The target is purine nucleoside phosphorylase from Sporolactobacillus.

Target sequence: MSEPFSLVSDVALLRQPVVFETGRIVAGFSLRRGGTSTGPFSSLNMGLHVKDESGRVVKNRRILAGQIGFPLNSWVCAEQVHGTNIARATPEMAGAGADSMETVVRNVDGLFTTETDLLLSLCFADCVPIYFYCLKPVAVGIFHAGWRGSVGLGAGKMVDRLSRELQIEPEAISAVIGPAIGAQDYEVDQKVFDKVRCLDPAIWSAAVHPHGSGHYLLDLQELNRAVLIHSGIPEKQVFVTKYTTYAFPDLFYSFRRDHGVTGRMMGFIGIKDEGES

Starting minibinder sequence: MTLEELEEMFEHIDDGDDHGPLDDAKEFVKMYMNQSRLFGQEITEENLREFFKYYKKKMGYDDDEDDEEDEEEDEELLEKYYPELDKLKKEENQ

Every structure here is computed, and every effect comes from comparing predicted interfaces rather than from measurement.

The first candidate combines the binder mutations His12Ile and Asp18Ile, and it underperforms badly in silico, with no reliable binding pose. In the starting design, His12, on the first helix, rests against target Phe41 and Val50 and hydrogen bonds to the backbone of Lys51 and Gly260. Asp18, in the following loop, forms a salt bridge with target Arg256. An isoleucine side chain can make neither polar interaction, but this pair alone cannot show which loss matters.

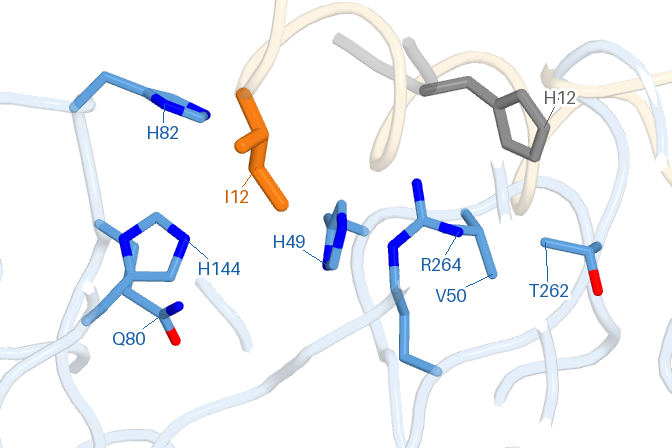
His12Ile overlaid on the earlier pose, with the old side chain in gray, the new one in orange, and target residues including His49, Val50 and Arg264 in blue. Dashes in these pictures mark polar contacts in a single prediction; only those that persist from model to model count as bonds in the text.

Asp18Ile with Glu27His is predicted to strengthen binding and becomes the running best. Despite its salt bridge, Asp18 sits close to the like charge of target Asp126. Ile18 instead nestles among target Asp126, Cys127, Tyr186, Phe255 and Arg256, plausibly trading repulsion for nonpolar contact. On the second helix, His27 preserves the glutamate's hydrogen bond to target His259 and adds packing against His259 and Arg256. Either mutation may supply the gain, and His12Ile now looks the likelier cause of the previous loss.

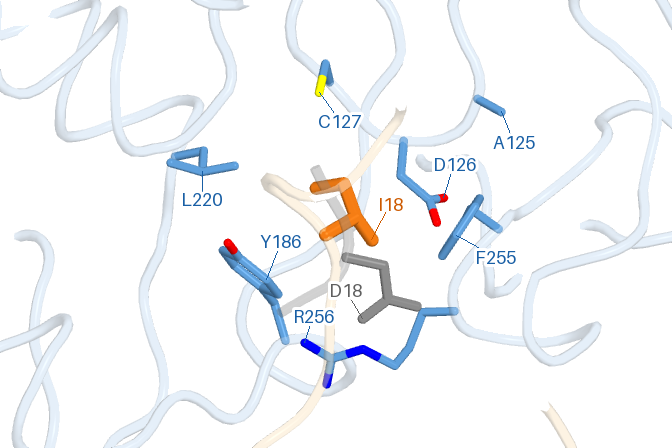
Asp18Ile beside target Asp126, Cys127, Tyr186, Phe255 and Arg256.

For His12Ile with His27Tyr, the predicted effect is strongly negative, and the binder finds no dependable placement. In the running best, His12 touches target Val50 and Lys51 and hydrogen bonds to the Lys51 backbone. Both candidates that replace it with isoleucine lose their pose, which suggests that its polar ring matters and leaves Tyr27 hard to judge.

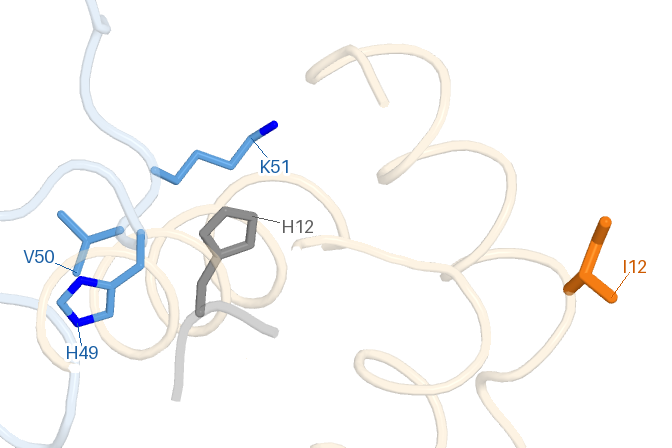
His12Ile superimposed on the earlier pose, near target His49, Val50 and Lys51.

Asp17Ser with Leu38Glu is expected to hurt severely, leaving the pose uncertain. The binder's loop residue Asp17 hydrogen bonds to the backbone of target Trp147 and Arg148 and pairs with the Arg148 charge, a role for which serine is short and uncharged. Leu38, on the second helix, lies against target Lys51 and Val261, where glutamate would offer less nonpolar surface. Either loss could be responsible.

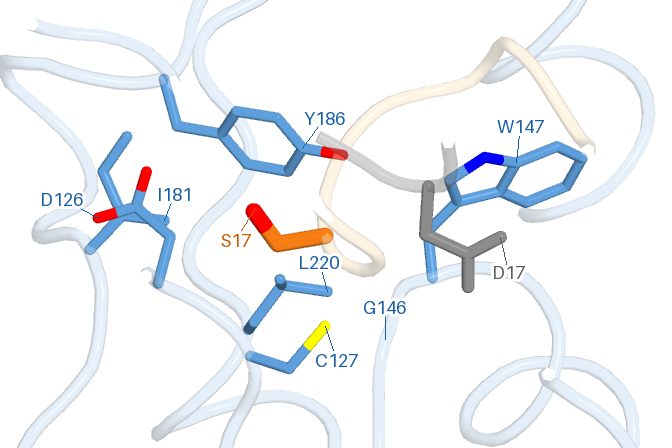
Asp17Ser with target Cys127, Gly146, Trp147 and Tyr186 around it.

The candidate carrying Asp23Phe and Met31Val underperforms the running best in silico. Phe23 spreads across target Glu187, Val188, Asp189 and His215 but gives up the aspartate's hydrogen bond to His215. Val31, like the methionine, touches target His259. Elsewhere, binder Asp17 and Ile18 lose their backbone hydrogen bonds to target Tyr186 and Arg256, so the added bulk may come at the cost of the loop's fit.

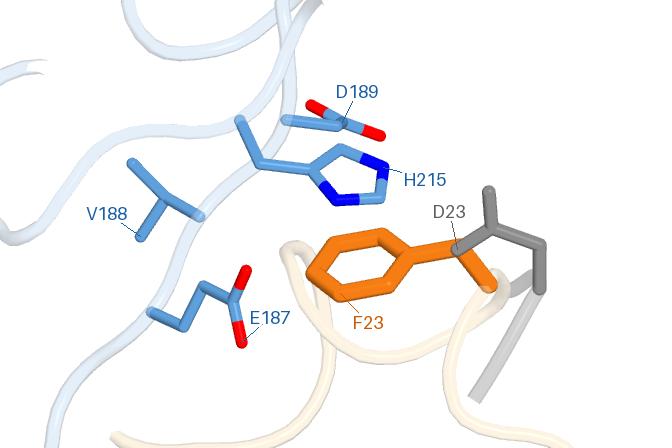
Asp23Phe next to target Glu187, Val188, Asp189 and His215.

Together, Asp17Gln and Gly20Pro are predicted to weaken binding sharply, and no convincing pose emerges. Glutamine is longer than aspartate and lacks the charge that complements target Arg148. Binder Gly20 only grazes target Arg256, but proline there would restrict the backbone and could reshape the loop.

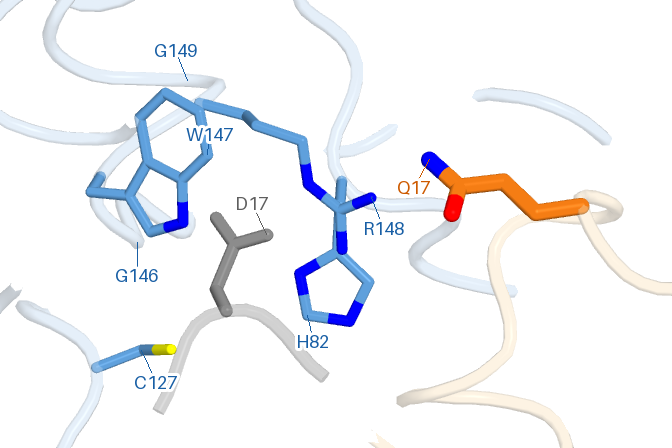
Asp17Gln placed on the earlier pose, among target His82, Gly146, Trp147 and Arg148.

The predicted effect of Ile18Gln with Pro21His is negative. Gln18 leaves the isoleucine's site by target Cys127, Tyr186 and Phe255 and turns to His82, Trp147 and Arg148, while binder Asp17 loses several of its contacts there. His21 hydrogen bonds to target Glu187 and Arg256 but gives up the proline's packing on Val188, Asp189 and His215. The new polar contacts apparently do not make up for the rearranged loop.

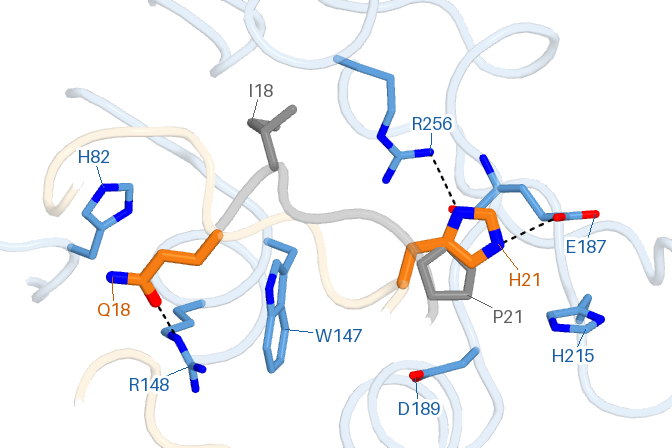
Ile18Gln and Pro21His with target His82, Trp147, Arg148, Glu187, His215 and Arg256.

His12Asn with Asp15Ile falls far behind in silico and yields no trustworthy pose. Asparagine can hydrogen bond, but it lacks the ring that His12 sets against target Val50 and Lys51. Isoleucine at binder position 15 also rules out the aspartate's salt bridge to target Arg264, so histidine's importance is again suggested without being isolated.

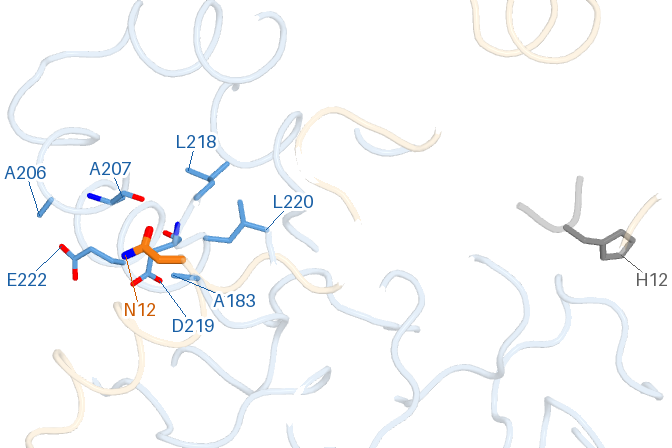
His12Asn in an overlay on the earlier pose, with target Ala183, Leu218, Asp219 and Leu220 drawn.

Pairing Pro21Ala with Leu38Arg is expected to hurt greatly, and the binder's position becomes unresolved. Alanine offers less surface than proline to target Val188 and His215, and it frees the loop's backbone. Arg38 would bring a positive charge beside target Lys51. Both charges have now been tried at binder position 38 with large predicted losses, though each accompanies a loop mutation.

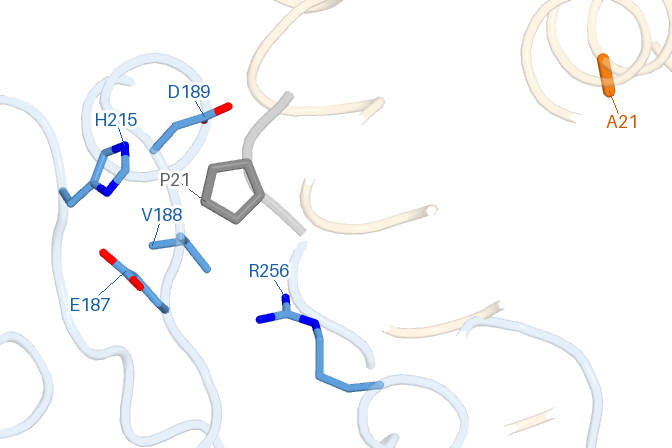
Pro21Ala set on the earlier pose, by target Glu187, Val188, Asp189 and His215.

Asp17Phe and Pro21Asp have a heavily negative predicted effect, with no credible pose. Phenylalanine puts a large ring where a small carboxylate engages the backbone of target Trp147 and Arg148. Asp21 would place negative charge near target Glu187 and Asp189. Both look like chemical mismatches.

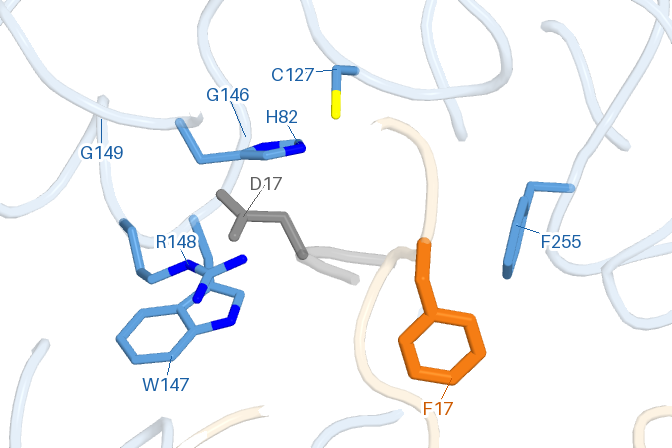
Asp17Phe mapped onto the earlier pose, near target His82, Gly146, Trp147 and Arg148.

With His27Tyr and Gln35Leu, the design outperforms the running best in silico and replaces it. Tyr27 keeps the packing against target Arg256 and His259, and its hydrogen bond goes to the Arg256 backbone instead of His259. Leu35, further along the second helix, drops the glutamine's bond to the target Gly260 backbone but stays against Val261, a natural partner for a nonpolar side chain. The credit cannot be divided, but Tyr27 is evidently tolerated, which further implicates His12Ile in their earlier pairing.

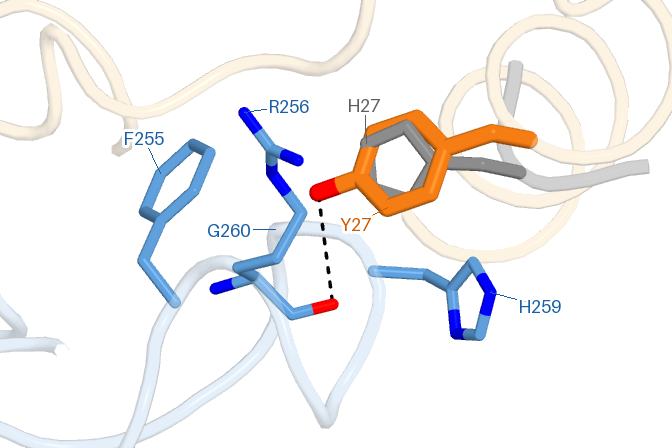
His27Tyr alongside target Phe255, Arg256, His259 and Gly260.

Pro21Ala with the reversion Tyr27His is predicted to weaken binding greatly, and the pose is no longer well defined. The reversion removes the tyrosine hydroxyl that can reach the target Arg256 backbone, but His27 supports a pose in earlier designs. Pro21Ala, common to two such collapses, is the stronger suspect, perhaps because it thins the packing on target Val188 and His215 and loosens the loop.

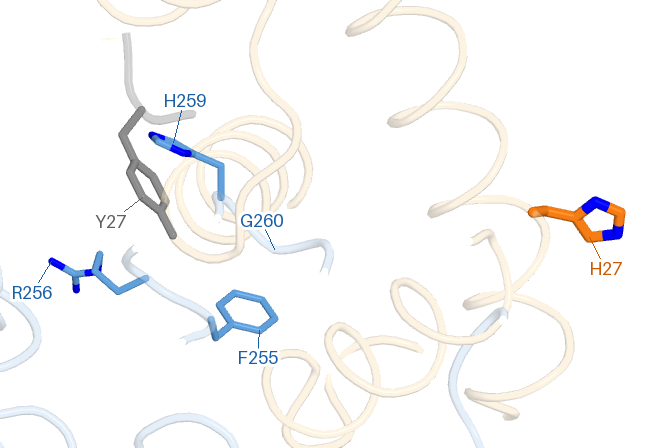
Tyr27His overlaid on the earlier pose, beside target Phe255, Arg256, His259 and Gly260.

Gly60Pro with Tyr61Lys is expected to help, and this candidate becomes the running best. Both lie in a later binder loop. Gly60 has no lasting target contact, whereas Pro60 leans on target Arg148 and hydrogen bonds to it through its own backbone. Lys61 gives up the tyrosine's packing on target Lys191 and makes no stable contact of its own. Binder Asp15 also takes over a hydrogen bond to target His82 from Asp17. The contacts point toward the proline, which may stiffen its loop, although it is never tested alone.

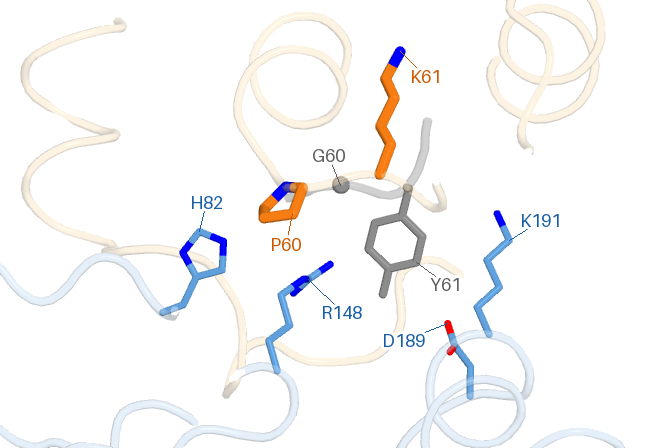
Gly60Pro and Tyr61Lys near target His82, Arg148, Asp189 and Lys191.

Phe39Ile plus Glu73Ala underperforms in silico. Phe39, on the second helix, lies against target Lys51, which the shorter isoleucine only brushes. Ala73, on the fourth helix, loses the glutamate's salt bridge to target Lys191. These peripheral losses seem to outweigh the packing that binder Ile18 gains on target Tyr186 and Arg256.

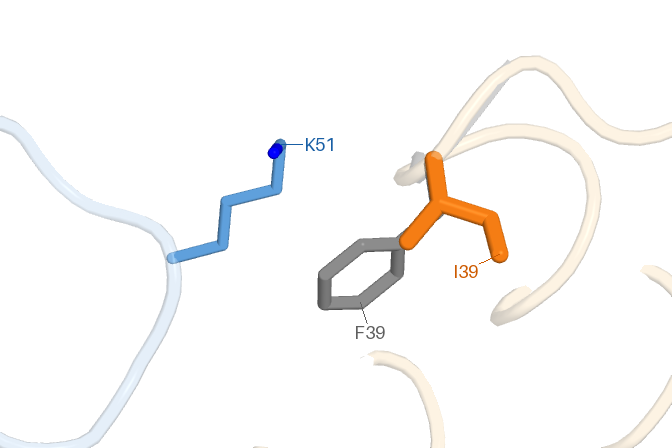
Phe39Ile next to target Lys51.

For Tyr27Leu with Glu65Val, the predicted effect is negative. Leu27 still touches target Arg256, but loses His259 and the tyrosine's hydrogen bonds to the backbone of Phe255 and Arg256. Val65, in a binder loop, cannot keep the glutamate's salt bridge to target Lys191. Binder Asp24 also ends up near the like charge of target Glu187, and any of these changes could contribute.

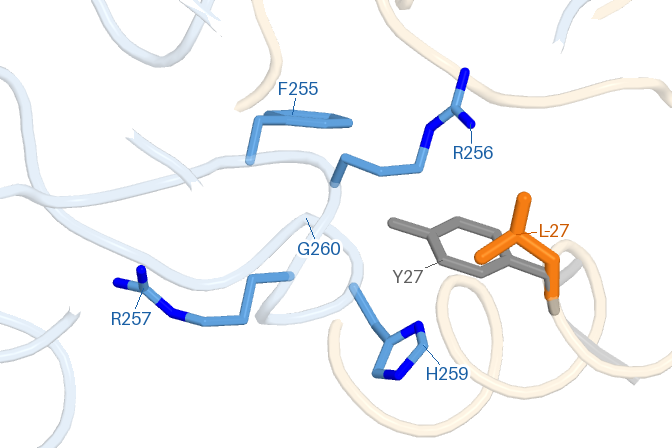
Tyr27Leu with target Phe255, Arg256, Arg257, His259 and Gly260.

Asp23Ser and Phe39Leu are together expected to hurt. Ser23 retains the hydrogen bond to target His215 and Leu39 still meets target Lys51, so the direct contacts do not explain the loss. Nearby, binder Pro21 slips off target His215, and binder Asp15 exchanges its hydrogen bond to His82 for a salt bridge with Arg264.

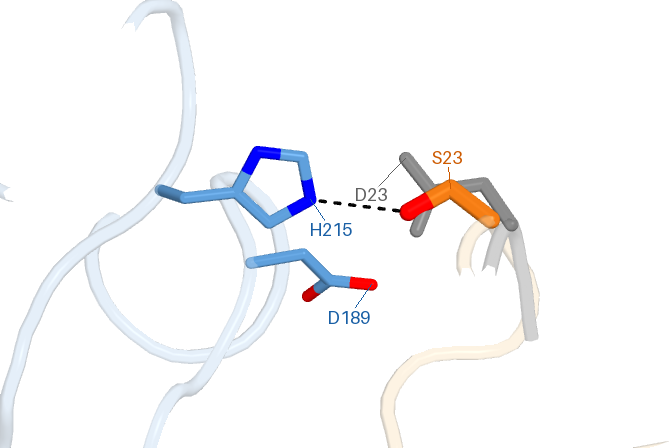
Asp23Ser beside target Asp189 and His215.

Asp17Arg with Glu65Ala is predicted to weaken binding drastically, and the pose shifts. Arg17 keeps none of the aspartate's contacts with target Gly146, Trp147, Arg148 and Tyr186, while binder Asp15 and Ile18 lose their hold on target His82 and Phe255. Ala65 forfeits the salt bridge to target Lys191, but the valine candidate loses it too at a smaller cost. A long, positive side chain facing target Arg148 is therefore the likelier cause.

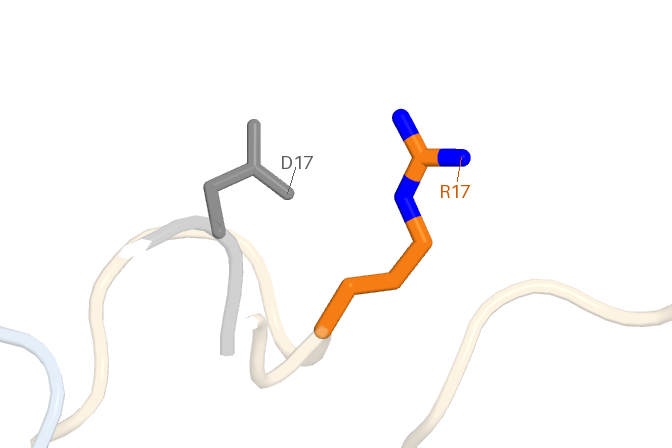
Asp17Arg with the old binder laid onto the new pose, where no target residue is close enough to be drawn.

The best design overall is the Gly60Pro and Tyr61Lys candidate, which also carries Asp18Ile, Glu27Tyr and Gln35Leu relative to the start. It far outperforms the starting design in silico, and its interface is predicted with confidence.

Final sequence: MTLEELEEMFEHIDDGDIHGPLDDAKYFVKMYMNLSRLFGQEITEENLREFFKYYKKKMPKDDDEDDEEDEEEDEELLEKYYPELDKLKKEENQ

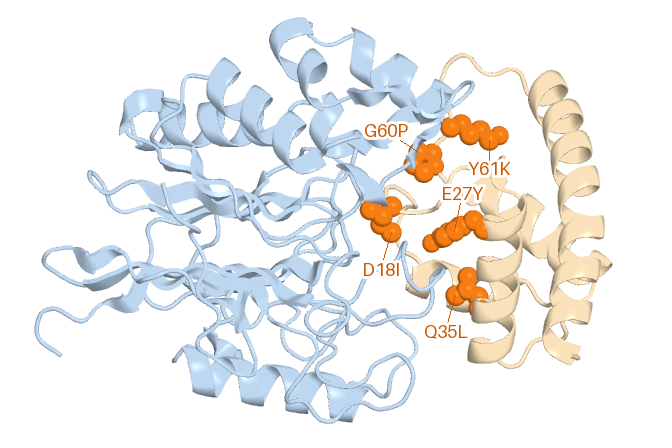
The whole final complex, with the target in pale blue, the binder in pale orange and the side chains that differ from the start as orange spheres.

Because mutations come in pairs, the preferences at each position remain inferences. The predictions most consistently favor keeping binder Asp17, a small acid for the backbone and charge around target Trp147 and Arg148; His12, a polar ring by target Val50 and Lys51; and Pro21, a rigid contact for target Val188 and His215. They also favor nonpolar Ile18 near target Cys127 and Phe255, and Asp23 beside target His215.

Along the binder's second helix, the modelled preference is for a ring that can hydrogen bond at position 27, with tyrosine in the best design reaching the target's Phe255 and Arg256 backbone. Leucines at 35 and 38 suit target Val261, and Phe39 suits target Lys51. Further out, the predictions favor Pro60 against target Arg148 and the acids Glu65 and Glu73 facing target Lys191. They disfavor replacing Asp17, His12 or Pro21, putting a charge at 38, crowding target Asp126 with an acid, and adding bulk or hydrogen bonds that unsettle the binder's first loop.